# Designing a minibinder for a Mov34/MPN/PAD-1 family protein

The target is a bacterial Mov34/MPN/PAD-1 family protein from Pseudomonadota, possibly one domain of a larger chain. Its binding site spans a helical face, several strands and the neighboring loops.

Target sequence: MTSRIFLLPDYRGRVLFDDRVLRHMYKYTQTRFWHCEAGGQLFSETPHESSVVVSVVSGPHLRDSRSRHNFVPDLTSATRDRQSQFSLGRHAVGLWHTHPEANPSPSNQDYETTWKYLEAFDGMMNGFLLVILGNYGNPFNMVVWMATTNKVDSWVKLTEA

Starting binder, 63 residues: SVLERSEKTAKYLEDKLGKKKGITVKLVPSDDGDSYYVELYDKDGNFIKEIPIENVGLFFFDK

The predicted pose of the binder on its target:
Amino acid sequence: MTSRIFLLPDYRGRVLFDDRVLRHMYKYTQTRFWHCEAGGQLFSETPHESSVVVSVVSGPHLRDSRSRHNFVPDLTSATRDRQSQFSLGRHAVGLWHTHPEANPSPSNQDYETTWKYLEAFDGMMNGFLLVILGNYGNPFNMVVWMATTNKVDSWVKLTEA
Amino acid sequence: SVLERSEKTAKYLEDKLGKKKGITVKLVPSDDGDSYYVELYDKDGNFIKEIPIENVGLFFFDK
């Protein structure tokens, strides 16, 4: 397994997903009909650089709401993760979760959850990542969206390098 | 340290917001003393809002 790289729009740089981060997310892909959605947060020490390295992933947590078609993170657990990672020099740069289909796309709930994170940061971010893992592929199908506003039409699907 | 990281984060945020909107940023310790918030003030000195330091977004600030 190797890292995966996605290109930021307008030649702004790239997002690199560390192999360890990828292995963690792949562990939760919904390859069986009884698998529930899993998800969490993505962290980087370099959120402001042209090469954004995602080096830490959190979740799922025991108190998350998980079913085959739904993932809602426990807010207390999520806040604790952000505080812990901040104390270690890392910043939240996105969310990840799994879908029970091969070629995933964001649901309305995914948009709402991502937007709530953008709103909590009060427009201080120019972008926030939404990562969705599908249940098929080698490596597993992975879509990465950059969410910039509450206008879904303005979100950008990143190209894998 | 958490304090050093919080000071750097608050300064970074103020540098970005000051150039754009004239906003000042004040780092404030929580009542517990183990976490920090930033308070945002407009160019006239009016309080705008308070944000936990771990929620200050830095992604794409340097573009």

All structures and effects on binding described here are computed, and none has been measured. Each step mutates the incumbent, the best design so far, and is judged against it.

## The binder's loop and first helix

Step 1. What does G57->N do in the binder's C-terminal loop?

Prediction: The mutation is predicted to improve binding. Glycine only grazes target F121, M124 and M125, whereas asparagine packs against F121 and hydrogen-bonds to the backbone of target G127. Binder F59 also switches its backbone hydrogen bond from target N126 to G127. The new amide plausibly helps anchor the loop, and N57 is carried forward.

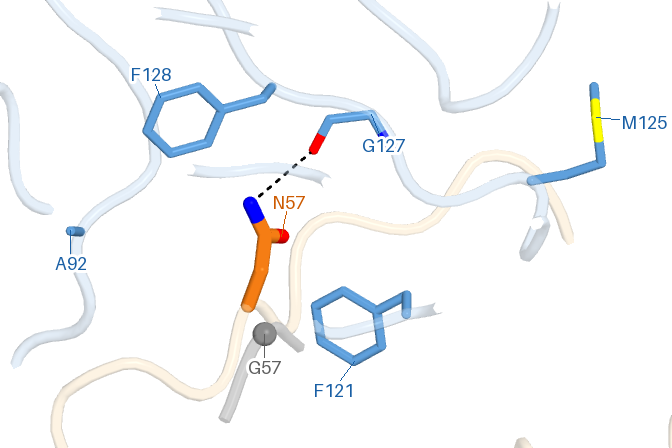
Binder G57->N near target F121, M125 and G127, with the old side chain gray, the new one orange and target residues blue. The close-ups each come from a single predicted structure, whose polar contacts are dashed; a bond that most other predictions lack is treated as absent in the text.

Step 2. How does the binder fare with R5->I in its first helix and E54->Y in the loop?

Prediction: This pair scores above the incumbent. I5 gives up arginine's hydrogen bond to the backbone of target S87 but lies against F86, S87 and G89. Y54 keeps glutamate's packing on target R82, Q83 and F86 and also reaches T79. More nonpolar surface around F86 may be the benefit, though neither mutation can be credited alone. Both are kept.

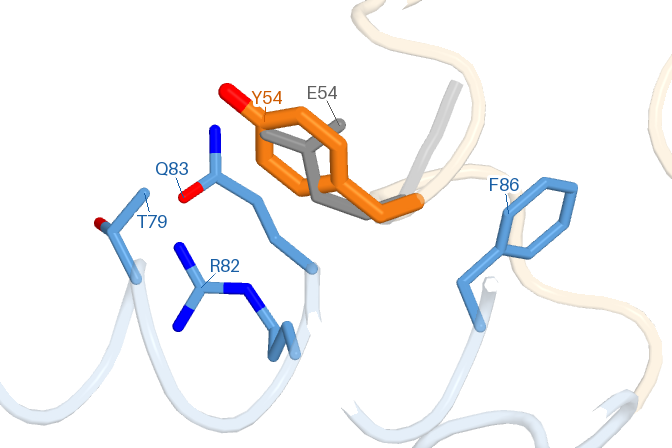
Binder E54->Y beside target T79, R82, Q83 and F86.

Step 3. What follows from I5->M in the helix together with K49->A in the third strand?

Prediction: Together they are predicted to diminish binding. M5 still touches target F86 and G89, but trades S87 for H91. K49 only brushes target E119 and D122, and alanine rests on D122. A more flexible side chain at position 5 or the loss of a positive charge near those acids could be responsible. The incumbent stays.

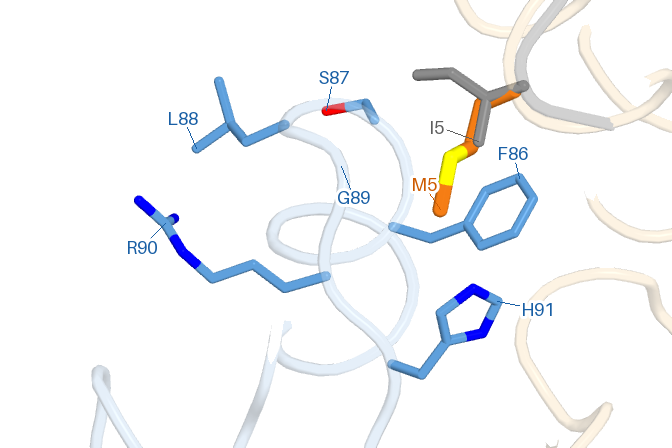
Binder I5->M near target F86, S87, G89 and H91.

Step 4. What is the effect of I53->L in the loop?

Prediction: The predicted effect is strongly negative. Both isomers pack on target F86, although binder S6 loses its contact with F86 and binder N55 loses target F121. These changes hardly explain so large a drop. Isoleucine's branching near the backbone may help shape the loop, and I53 is retained.

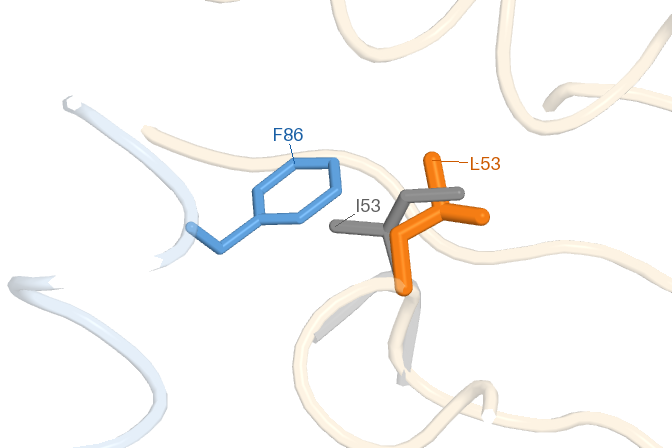
Binder I53->L next to target F86.

Step 5. What happens with Y12->R in the helix and Y54->R in the loop?

Prediction: The variant scores far below the incumbent and is dropped. Y12 sits against target H48, and Y54 covers target T79, R82, Q83 and F86. The variant has no reliable placement, so its contacts cannot be read. Repulsion between binder R54 and target R82 is a reasonable suspicion, but an aromatic ring is lost at position 12 as well.

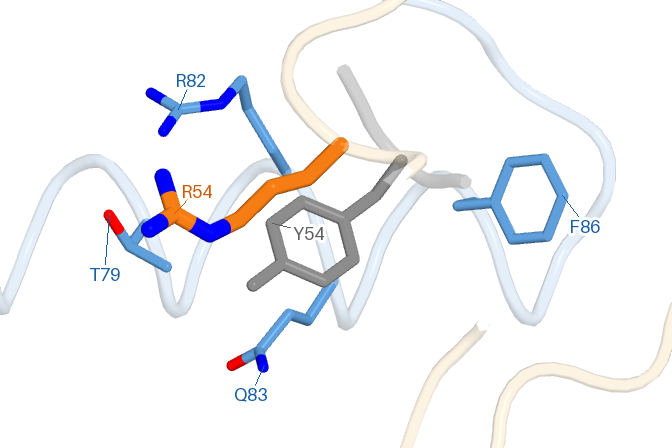
Binder Y54->R, overlaid on the earlier design's pose, near target T79, R82, Q83 and F86.

## The loop and the binder's body

Step 6. What does N57->G do in the present background?

Prediction: Returning to glycine is predicted to impair binding. Asparagine's packing on target F121 and N126 and its hydrogen bond to G127 give way to glancing contact with M124 and M125. New contacts elsewhere, including a salt bridge from binder K49 to target D122, do not compensate. This supports the value of a side chain at position 57, and asparagine stays.

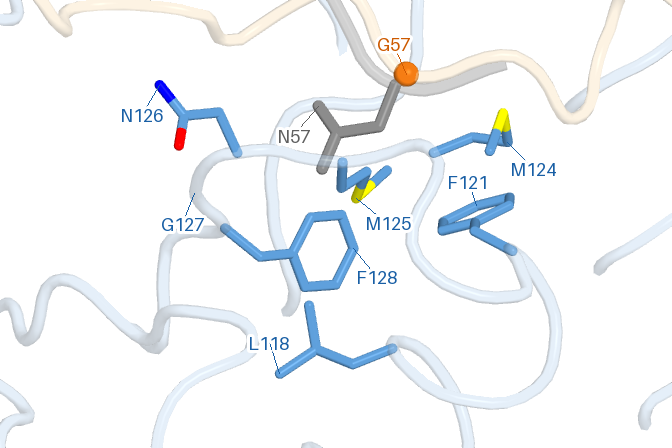
Binder N57->G near target F121, M124, M125, N126 and G127.

Step 7. How do K16->L in the helix and L40->P in the second strand affect the complex?

Prediction: They are predicted to destabilize the complex severely. In the incumbent, K16 makes no lasting target contact and L40 only skims target D122, yet the variant finds no dependable pose. Proline lacks the backbone NH used in strand pairing, so damage to the binder's fold is plausible, though K16->L could contribute. Neither is adopted.

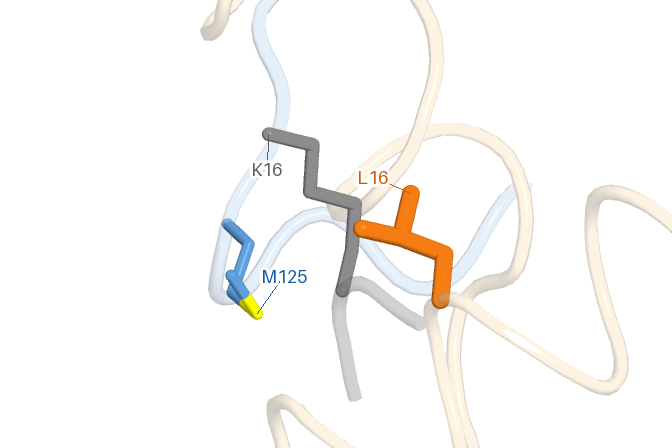
Binder K16->L, overlaid on the earlier design's pose, near target M125.

Step 8. What comes of Y12->I in the helix combined with N55->E in the loop?

Prediction: The combination is predicted to boost binding. I12 packs on target H48 just as tyrosine does. N55 hydrogen-bonds to target R82 and touches F121, while E55 lies along R82 and forms a salt bridge with it. Charge pairing is an attractive explanation, although its effect is not isolated. Both mutations enter the incumbent.

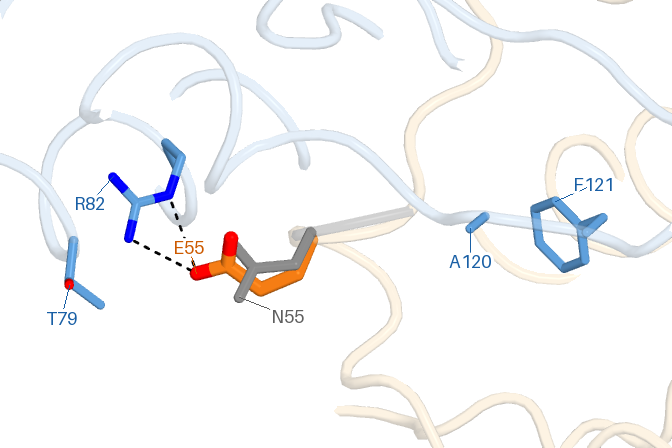
Binder N55->E near target T79, R82 and F121.

## Around the target's strands

Step 9. How does the loop respond to L58->A?

Prediction: Alanine scores far below leucine. L58 packs against target P47 and H91, whereas A58 touches M125 in a shifted pose. Binder N57 loses its hydrogen bond to target G127, and binder F59 loses target V52. Despite new contacts elsewhere, a methyl group seems too small to keep the loop seated, so L58 remains.

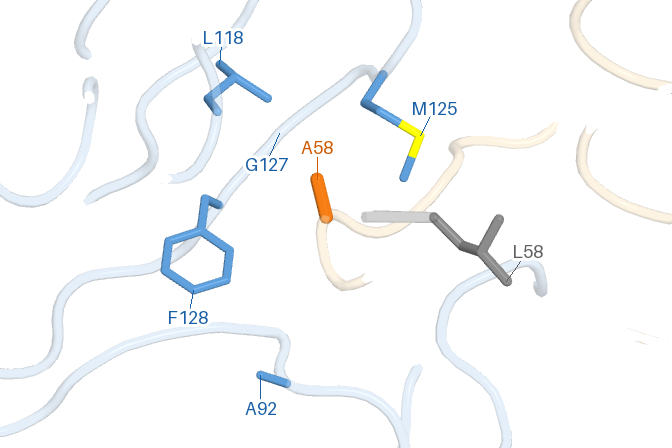
Binder L58->A, with the old binder overlaid on the new pose, near target A92, M125, G127 and F128.

Step 10. What is the result of Y54->F and F59->Q, both in the loop?

Prediction: Binding is predicted to be greatly impaired. F54 still covers target R82, Q83 and F86 but lacks the hydrogen bond that tyrosine makes to Q83 in the incumbent. F59 occupies a largely nonpolar pocket of target L8, V15, V52, V93, G127, F128, L129 and M146. Q59 packs only on P47 and V93, with hydrogen bonds to the V93 and G127 backbones, and binder N57 loses its bond to G127. Poor filling of the pocket is probably the larger cost, though the pair is not separated. Both are rejected.

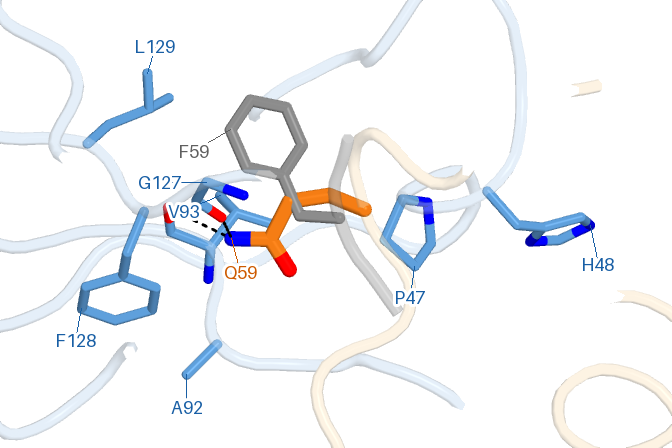
Binder F59->Q among target P47, V93, G127, F128 and L129.

Step 11. What does N57->F do to the loop's fit?

Prediction: The variant scores about level with the incumbent. N57 now hydrogen-bonds to the backbones of target Y117 and G127. F57 instead packs among target R82, A92, Y117, F121, M125 and F128, and its backbone bonds to that of M124. The pose shifts, and binder F59 loses target L8. Broader packing apparently offsets these losses without any net gain, so N57 is kept.

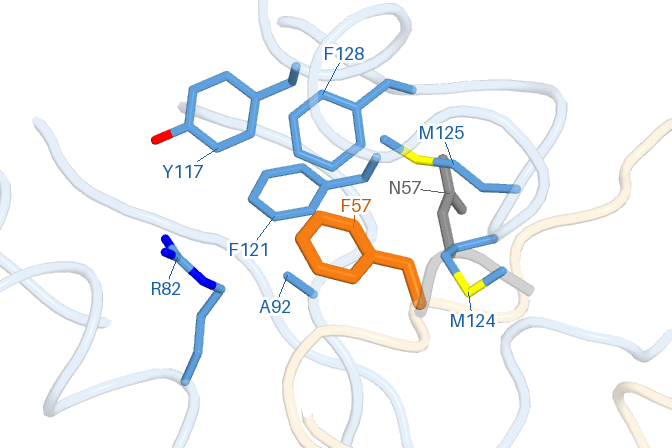
Binder N57->F among target R82, A92, Y117, F121, M125 and F128.

Step 12. How do I5->L in the helix and V56->T in the loop compare with the incumbent?

Prediction: Their predicted effect is negative. L5 touches the same target residues as isoleucine, F86, S87 and G89, but binder T9 loses F86. T56 hydrogen-bonds to target H91, which valine hardly reaches. The contacts give no clear cause, but they show that added hydrogen bonds need not make a better design. I5 and V56 remain.

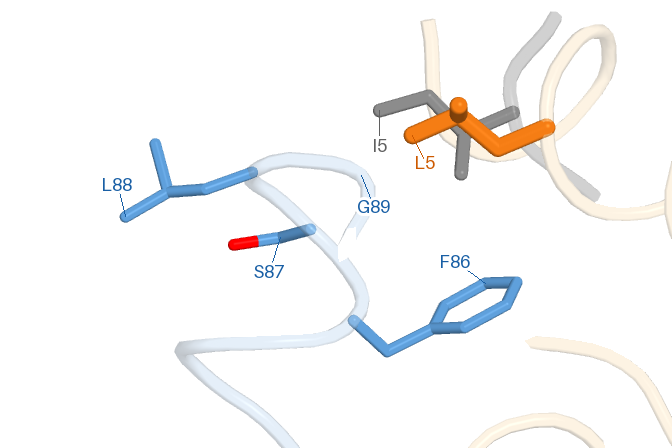
Binder I5->L beside target F86, S87 and G89.

## The tail and its surroundings

Step 13. What happens with F60->T and D62->E in the binder's tail?

Prediction: The pair is predicted to diminish binding. F60 spreads over target L8, P9, R12, M125, N126, G127, M146 and T148, while threonine merely brushes R12 and N126. D62 packs on target M125 and shares a backbone hydrogen bond with it, but E62 only grazes R12. Either loss could loosen the tail, and the incumbent stands.

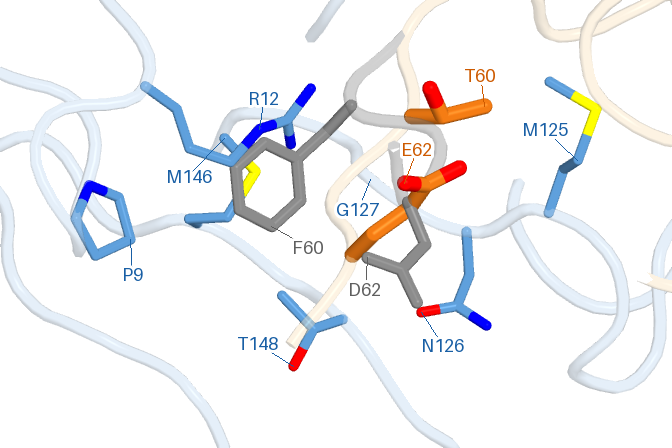
Binder F60->T and D62->E near target P9, R12, M125, N126 and M146.

Step 14. How does the tail fare with F60->Y and D62->Y?

Prediction: Binding is predicted to be essentially unchanged. Y60 preserves much of phenylalanine's packing, on target L8, P9, R12, G127 and M146, and makes a backbone hydrogen bond with G127. Y62 keeps the contacts with target M125, extends to N126 and T148, and bonds to the T148 backbone. The tail seems to tolerate these aromatics without benefit, so neither is carried forward.

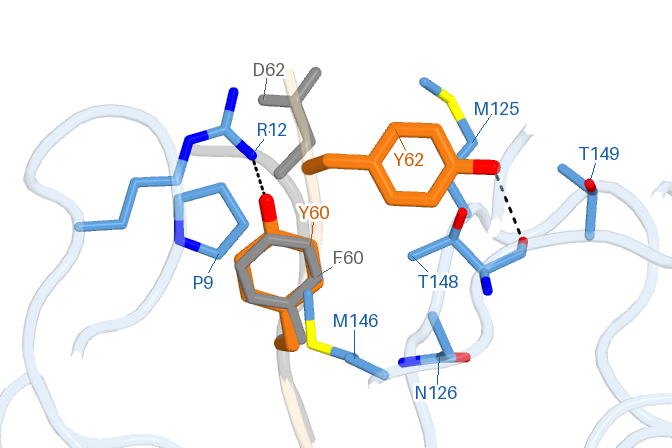
Binder F60->Y and D62->Y near target P9, R12, M125, M146 and T148.

Step 15. What do L17->G in the helix and L58->K in the loop do?

Prediction: They are predicted to destabilize the complex sharply and are discarded. In the incumbent, L17 rests on target F121 and M124, and L58 on target P47 and H91. No trustworthy pose emerges for the variant. Glycine removes a side chain and tends to weaken helices, while lysine brings charge to a packing position, so either could be the cause.

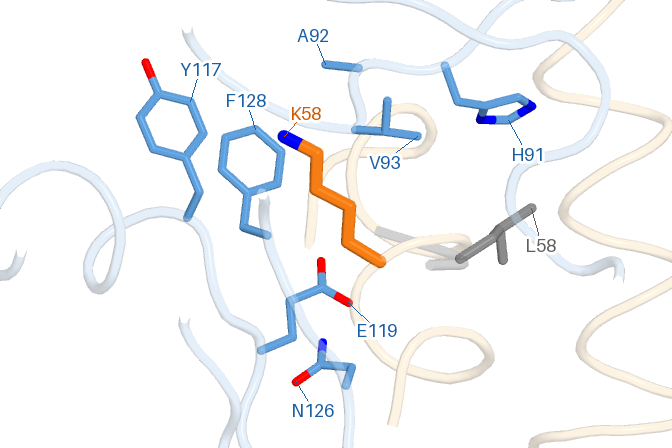
Binder L58->K, overlaid on the earlier design's pose, near target H91, V93, Y117 and F128.

Step 16. What is the effect of N57->P with F59->P in the loop?

Prediction: The variant scores far below the incumbent. P57 touches target F121 and M125 but loses the hydrogen bonds to Y117 and G127. P59 leaves the pocket and its backbone bond with target G127, only skimming P47, H48 and M124 to N126. The pose shifts, with binder F60 moving onto target V93. The prolines probably disrupt both loop shape and anchoring, and neither is kept.

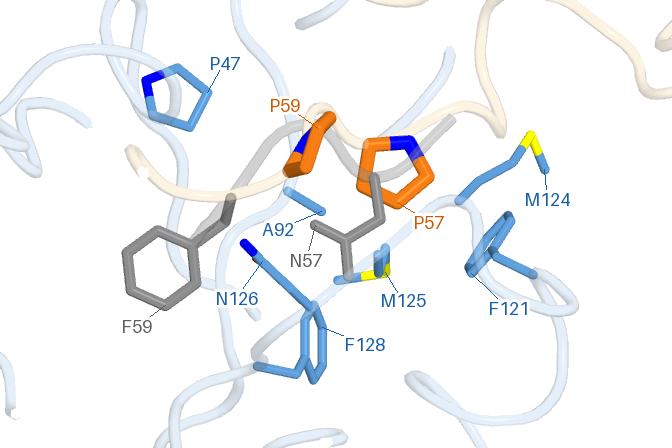
Binder N57->P and F59->P near target P47, F121, M124, M125 and N126.

## The whole interface

The best design is the one from step 8, carrying R5->I, Y12->I, E54->Y, N55->E and G57->N. It scores far above the starting binder, and its interface is predicted with confidence.

Final sequence: SVLEISEKTAKILEDKLGKKKGITVKLVPSDDGDSYYVELYDKDGNFIKEIPIYEVNLFFFDK

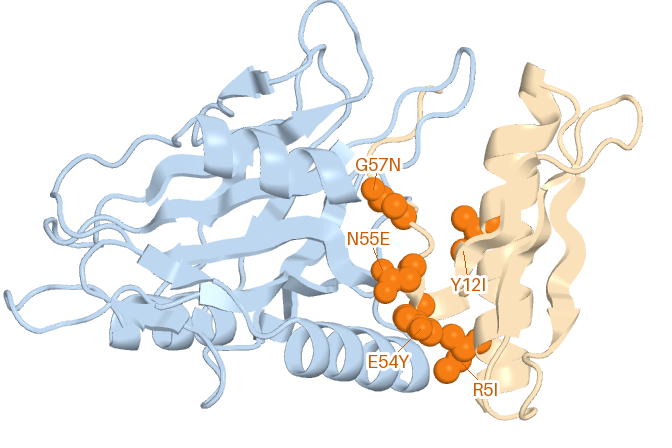
The final complex, with the target pale blue, the binder pale orange and side chains that differ from the start as orange spheres.

## What this target wants

The predictions favor a binder loop with nonpolar anchors: L58 against target P47 and H91, F59 in the pocket around target V52, V93 and L129, and an aromatic at position 60 beside target P9 and M146. Position 57 does best with asparagine, which bonds to the target backbone, though phenylalanine does about as well through packing.

On the helical face, they favor binder I53 against target F86, where even leucine is costly. Binder I5 and Y54 around F86, I12 against target H48, and an acidic E55 opposite target R82 are also favored, although each is supported only by paired mutations.

The predictions argue against glycine at binder position 57 and alanine at 58. With less certainty about individual causes, they also disfavor polar replacements for the anchors at 58 to 60, positive charge facing target R82, glycine in the first helix, and proline in the second strand or the anchoring loop.